The target was RNA polymerase sigma-28 factor from Bacillales.

Target sequence: MGNEISLIDILKSESEDVIDMIQLSMELEKIKEYIDILDEREKEVIVKRFGLGLDKEKTQREIAKALGISRSYVSRIEKRALMKMFHEFVRAEKEKKAKE

Starting minibinder sequence: MSPAEEKVRLFRRLLRLRRRAKRLLARTKNPRIRRALRRLISMVKFYINFLEAYREERSSGKVIEERIERLERVFERLEEAARREER

Modelled complex:
Amino acid sequence: MGNEISLIDILKSESEDVIDMIQLSMELEKIKEYIDILDEREKEVIVKRFGLGLDKEKTQREIAKALGISRSYVSRIEKRALMKMFHEFVRAEKEKKAKE
Amino acid sequence: MSPAEEKVRLFRRLLRLRRRAKRLLARTKNPRIRRALRRLISMVKFYINFLEAYREERSSGKVIEERIERLERVFERLEEAARREER
């Protein structure tokens, strides 16, 4: 008992452009592993700013309007979130090398 | 290669990939390929900004390179698919 649907099964039933969507989704999930360290507002800003979900990317102004805050505050949230993710990438890479 | 040289190389790869993807998006009519290209471009933009924030660290370049390589492979497949539709 396990996963009954594999990437090969999907390939047999779907077109090549659907396969590329699945591969992009897998890459997105890897980015999301590093997003998990962010608080909810930071996550929302990053996902919307860079279009990392299924939705189209948005400008800082659009995000600010939707959240009811200033664009400059959105910019600060974005910078803080990117720095947190950056430090997590570094930490995870060091941990991986230490286990090798 | 030094970490600084590696970072410049990765930046150049991301910029080239973004440019190629935008050019293909401008010429492609298939809505699924267009959606995939837009997502690809957004992820490339994310990694560009990520590398900008990471000016002083040396150890995460390899992880980002693997992500860039995967995005490049997906782009090549999308490029091939778009070519088939033009025939």

All structures and outcomes here were computed, and none was confirmed by experiment.

The first variant carried K45S, in the binder's second helix. Lys45 had no known contacts, since the starting design could not be placed reliably on the target. Predicted binding stayed about the same, and the placement remained uncertain.

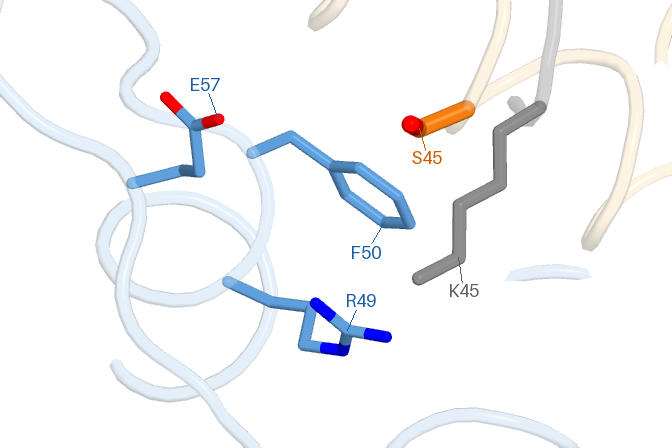
K45S, with the old side chain in gray, the new one in orange and target Arg49, Phe50 and Glu57 in blue. These views use one predicted model apiece and draw its polar contacts as dashes; some don't hold up in repeat predictions, and the text doesn't count them.

V74F enlarged Val74, a third-helix residue with no established partner. The variant was neither a better nor a poorer predicted binder, and the aromatic ring brought no dependable binding mode.

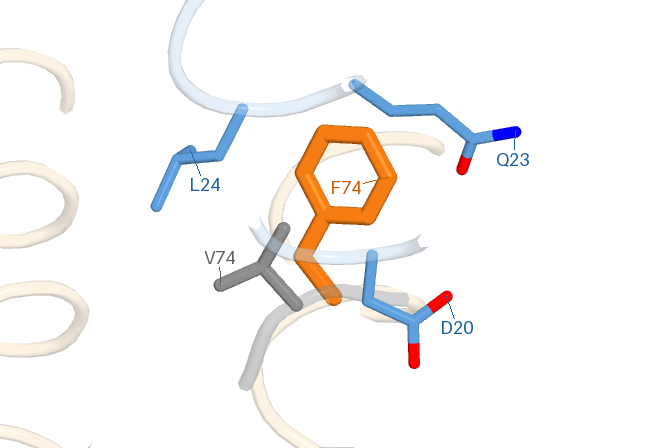
V74F with target Asp20, Gln23 and Leu24.

F46M swapped the ring of Phe46, in the second helix, for a flexible hydrophobic chain. Its contacts were likewise unknown. The prediction hardly moved, and the complex stayed unresolved.

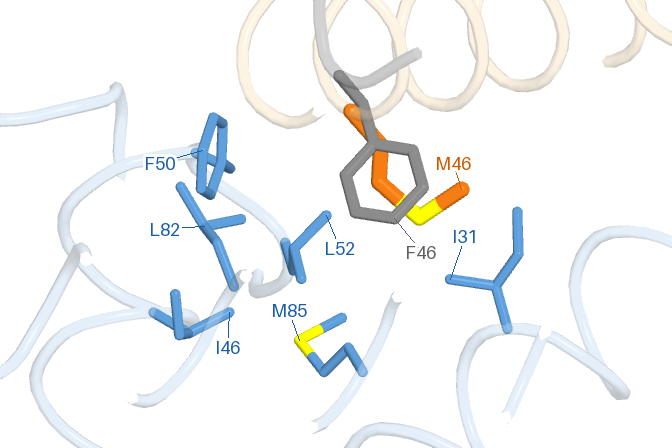
F46M with target Ile31, Ile46, Phe50, Leu52, Leu82 and Met85.

Y47P+Y54H replaced Tyr47 in the second helix and Tyr54 in the following loop, neither with a defined contact. This made a poorer predicted binder, still without a reliable placement. Proline may have disrupted the helix, but the mutations were not tested separately.

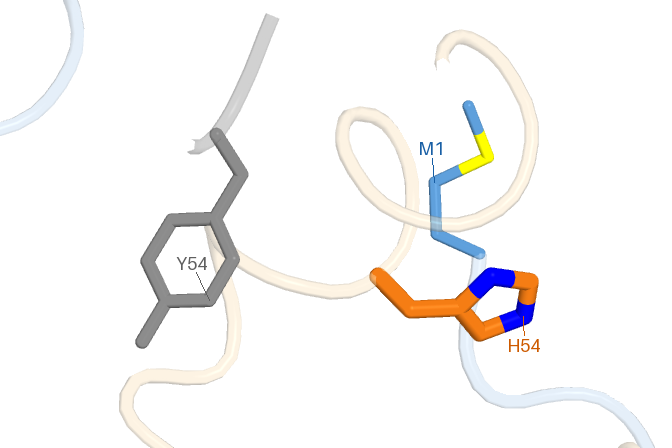
Y54H with target Met1, the old binder laid onto the new pose.

Y47H+R67K combined histidine at position 47 with lysine in place of third-helix Arg67, whose partners were also unknown. It too was a poorer predicted binder. No trustworthy interface emerged to show which mutation mattered.

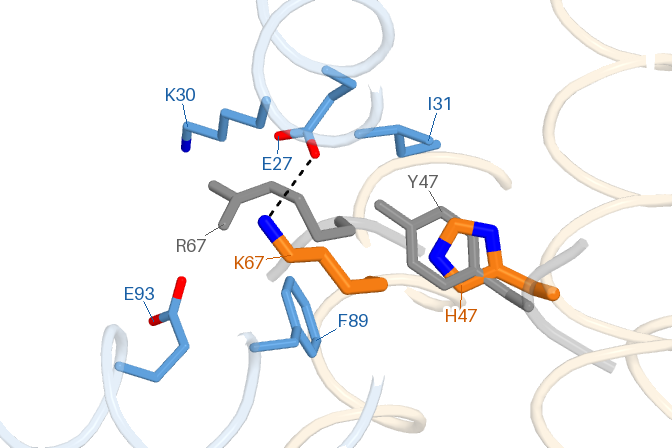
R67K and Y47H with target Glu27, Lys30, Ile31, Phe89 and Glu93.

Y47I+R67L put aliphatic side chains at the same two positions. A poorer predicted binder resulted, again of uncertain placement. Every variant lacking Tyr47 had fared worse, which suggested that the tyrosine was useful, although each had carried a second mutation.

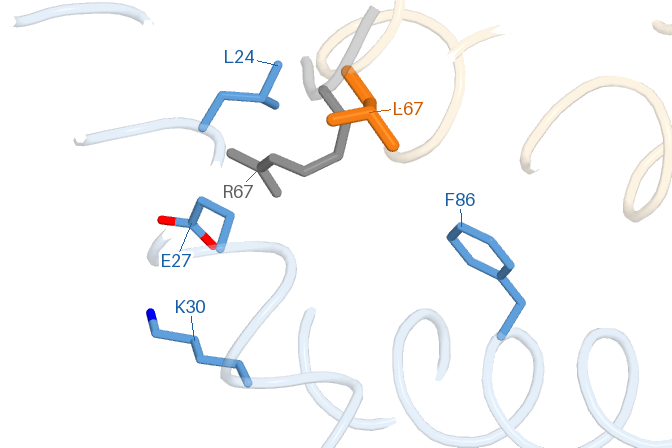
R67L with target Leu24, Glu27, Lys30 and Phe86.

S59G removed the side chain of Ser59, which began the third helix and had no assigned contact. Predicted binding was essentially unchanged, and the binder's position stayed in doubt.

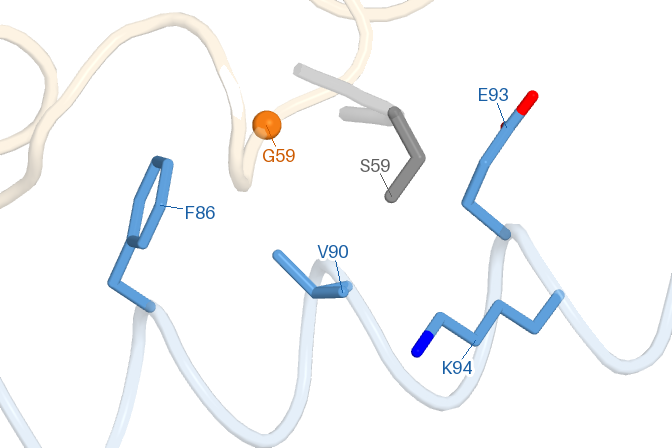
S59G with target Phe86, Val90, Glu93 and Lys94.

F50Y added a hydroxyl to the binder's Phe50, in the second helix, where contacts were still undefined. The variant was a poorer predicted binder. A polar group may have been unwelcome there, but no reliable complex was available to support that.

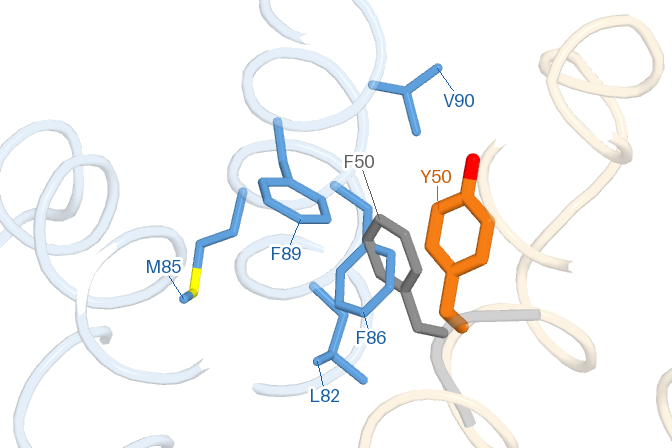
F50Y with target Leu82, Met85, Phe86, Phe89 and Val90.

M43F put an aromatic ring in place of Met43, another second-helix residue without a known partner. It came out level with the parent sequence and was no easier to place.

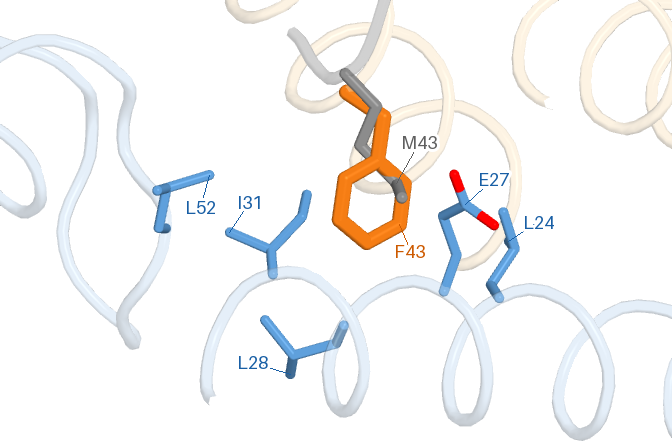
M43F with target Leu24, Glu27, Leu28, Ile31 and Leu52.

M43I exchanged the same methionine for a shorter, branched side chain. This gave a better predicted binder, which became the parent sequence. The complex now had a credible arrangement, with Ile43 resting against target Leu24. Methionine and phenylalanine are also hydrophobic, so isoleucine's compact shape was probably what suited this spot.

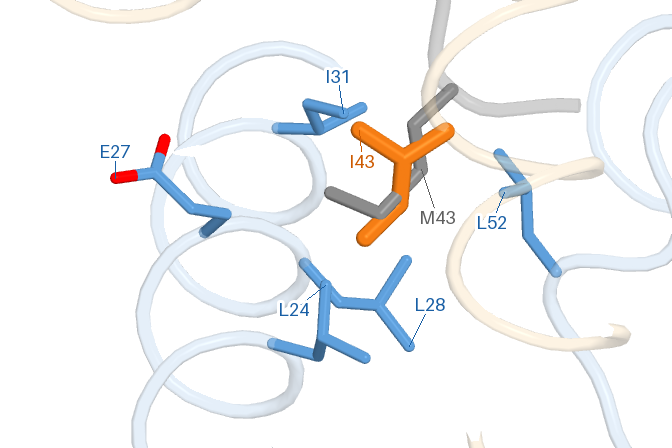
M43I with target Leu24, Glu27, Leu28, Ile31 and Leu52.

L40R+F46Y altered two second-helix residues. Leu40 had touched target Leu24, while Phe46 had nestled among target Ile31, Phe50, Leu82 and Met85. The variant was a far poorer predicted binder and could no longer be placed reliably. A charge and a hydroxyl are both costly to bury against nonpolar surfaces, so either mutation could have been responsible.

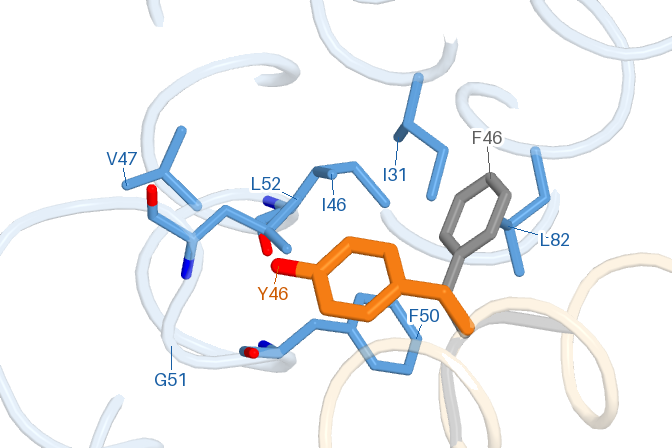
F46Y with target Ile31, Ile46, Val47, Phe50, Gly51, Leu52 and Leu82, the variant laid onto the earlier design's pose.

N49H+A53V lay further along that helix, where Asn49 had met target Phe50 and Ala53 had met target Leu82. Together they produced a better predicted binder, and both were carried forward. His49 stayed on target Phe50, and Val53 reached target Met83 as well as Leu82. Broader hydrophobic coverage may have helped, though neither mutation was isolated. Elsewhere, the binder's Ser60 gained target Phe89 and its Arg35 lost target Met21. Binder Arg67 traded a salt bridge with target Glu27 for one with Glu93 and a hydrogen bond to Tyr34.

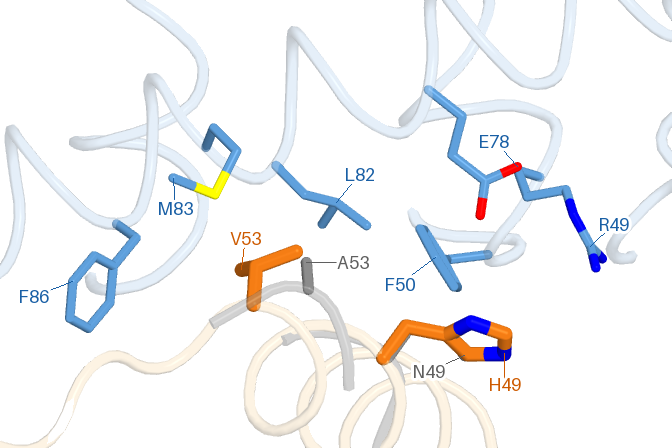
N49H and A53V with target Arg49, Phe50, Glu78, Leu82, Met83 and Phe86.

F50L removed the ring of the binder's Phe50, which had lain against target Met85, Phe86 and Phe89. The result was a poorer predicted binder. Leu50 kept target Phe86 and picked up Leu82, but lost Met85 and Phe89. Binder Ser60 also left target Phe89, binder Arg67 swung from target Tyr34 toward Glu27 and Phe89, and binder Glu66 came near the like-charged target Glu93. With tyrosine also having fared worse, this site appeared to prefer a wholly nonpolar aromatic ring.

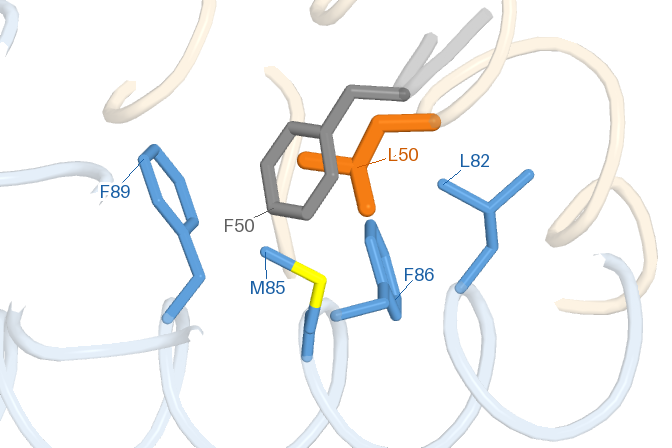
F50L with target Leu82, Met85, Phe86 and Phe89.

K45S+A81R changed both the second and third helices. Lys45 had touched target Phe50 and formed a salt bridge with target Glu57, but had also sat near the positive target Arg49. Ala81 had made no lasting contact. This variant was a better predicted binder and took over as the parent sequence. Ser45 only grazed target Phe50, while Arg81 formed salt bridges with target Glu16 and Asp17. Reaching that acidic patch was a plausible source of the gain. K45S alone had been neutral, but in a design without a defined interface, so relief of repulsion from target Arg49 could also have contributed.

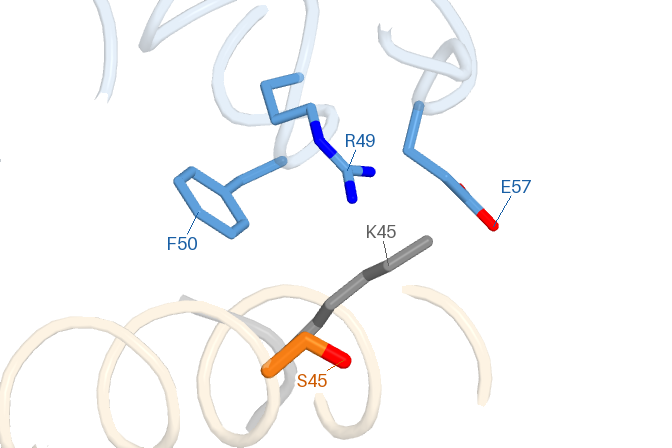
K45S with target Arg49, Phe50 and Glu57.

I64M replaced Ile64, which had leaned on target Phe89 from the third helix. It yielded a better predicted binder and was kept. Met64 touched the same residue, and binder Arg39 lost its contact with target Leu28. The contacts did not explain the gain, though a flexible methionine may have fitted the ring more closely.

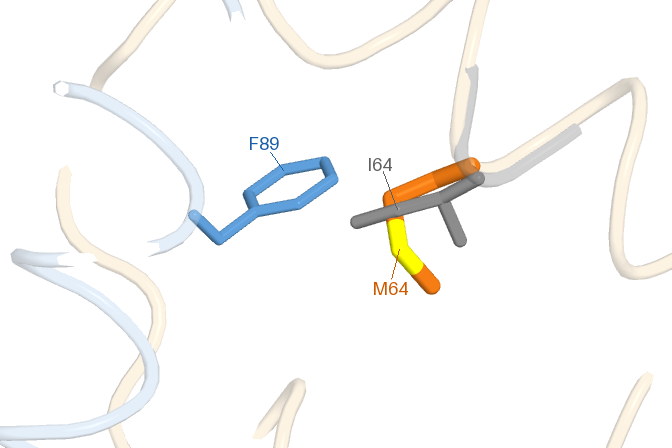
I64M with target Phe89.

R55P fell in the loop between the second and third helices, where Arg55 had only brushed target Phe86. The variant proved a poorer predicted binder. Pro55 had no persistent target contact, binder Arg70 stopped packing against target Glu27, and binder Arg39 regained target Leu28. So little direct contact was at stake that a constrained loop backbone seemed the likelier cause.

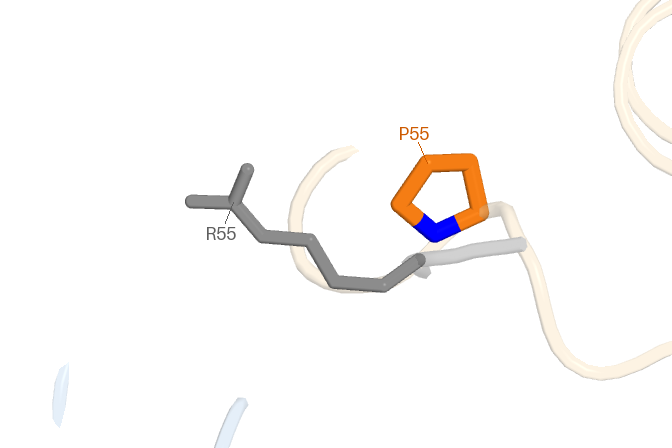
R55P, with no target residue close enough to be drawn.

S60P replaced Ser60, which had sat against target Phe89 early in the third helix. A far poorer predicted binder came of it. Pro60 scarcely reached that ring, binder Glu57 lost target Val90, and binder Leu78 lost target Asp20. Losses so far apart suggested that proline had shifted the helix.

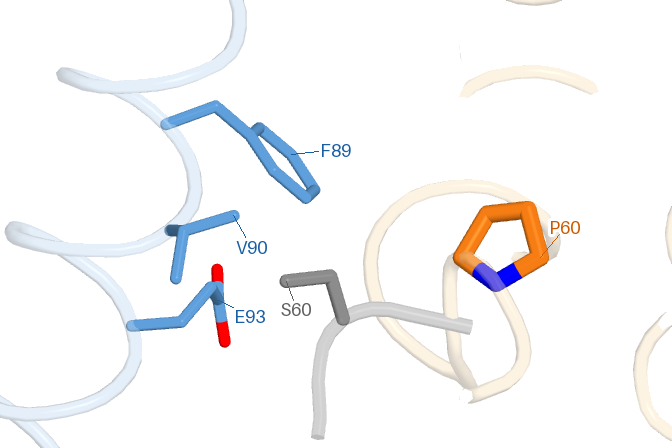
S60P with target Phe89, Val90 and Glu93.

A36M+V63A enlarged one side chain and trimmed another. Ala36, in the second helix, had lightly touched target Met21 and Leu24, and Val63, in the third, had met target Phe89 and Glu93. The pair made a poorer predicted binder. Met36 spread over target Asp17, Asp20, Met21 and Leu24, while Ala63 retained valine's partners. Binder Arg39 regained target Leu28, but binder Arg32, Arg70 and Leu78 stopped packing against target Asp17, Glu27 and Asp20, respectively. Methionine may have crowded the interface, or alanine may have covered target Phe89 less well.

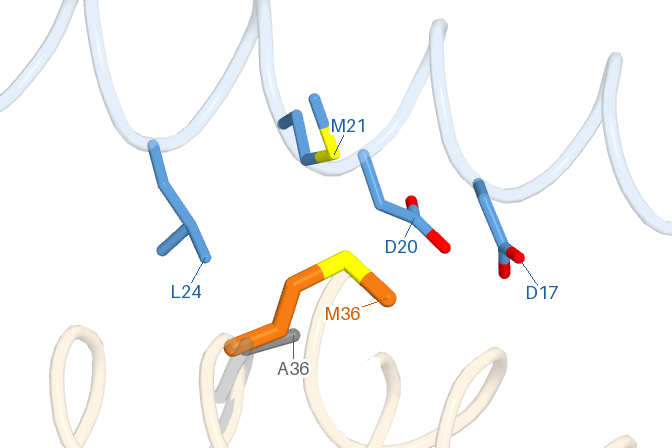
A36M with target Asp17, Asp20, Met21 and Leu24.

The best design overall carried M43I+K45S+N49H+A53V+I64M+A81R. It was a far better predicted binder than the starting design, with a confidently modelled interface.

Final sequence: MSPAEEKVRLFRRLLRLRRRAKRLLARTKNPRIRRALRRLISIVSFYIHFLEVYREERSSGKVMEERIERLERVFERLEERARREER

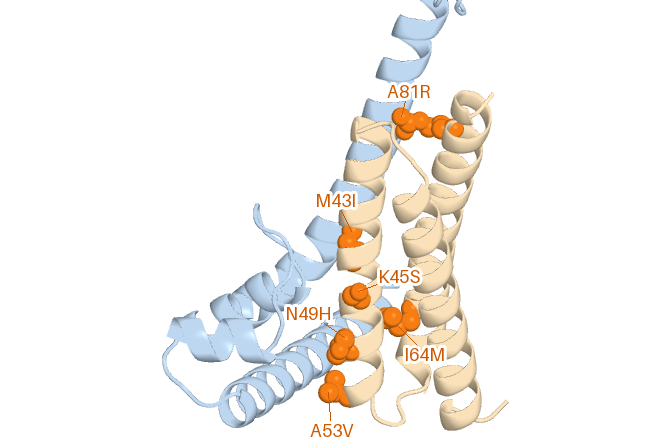
The whole final complex, with the target in pale blue, the binder in pale orange and the side chains that differ from the start as orange spheres.

The predictions favored a hydrophobic center on the binder's second helix. Leu40 and a compact Ile43 covered target Leu24, and Ile43 and Tyr47 met target Ile31. Binder Phe46 sat among target Ile31, Phe50, Leu82 and Met85, while binder Phe50 supplied a nonpolar ring for target Met85, Phe86 and Phe89. Beside them, binder His49 and Val53 covered target Phe50, Leu82 and Met83. From the third helix, Ser60, Val63 and Met64 gathered on target Phe89, with methionine preferred to isoleucine at position 64.

Around that center, the favored design set positive side chains against the target's acidic residues. Binder Arg35 paired with target Asp17, Arg70 with Glu27, Arg77 with Asp20, Arg81 with Glu16 and Asp20, and Arg84 with Glu16, although most of these pairs were never tested by mutation. Binder Arg67 hydrogen-bonded to target Tyr34, and Ser42 to the backbone of target Phe50.

The predictions disfavored proline at binder positions 55 and 60, and leucine or tyrosine at 50. On the weaker evidence of paired mutations, they also argued against replacing Tyr47, adding charged or polar groups at 40 and 46, and enlarging Ala36 while trimming Val63.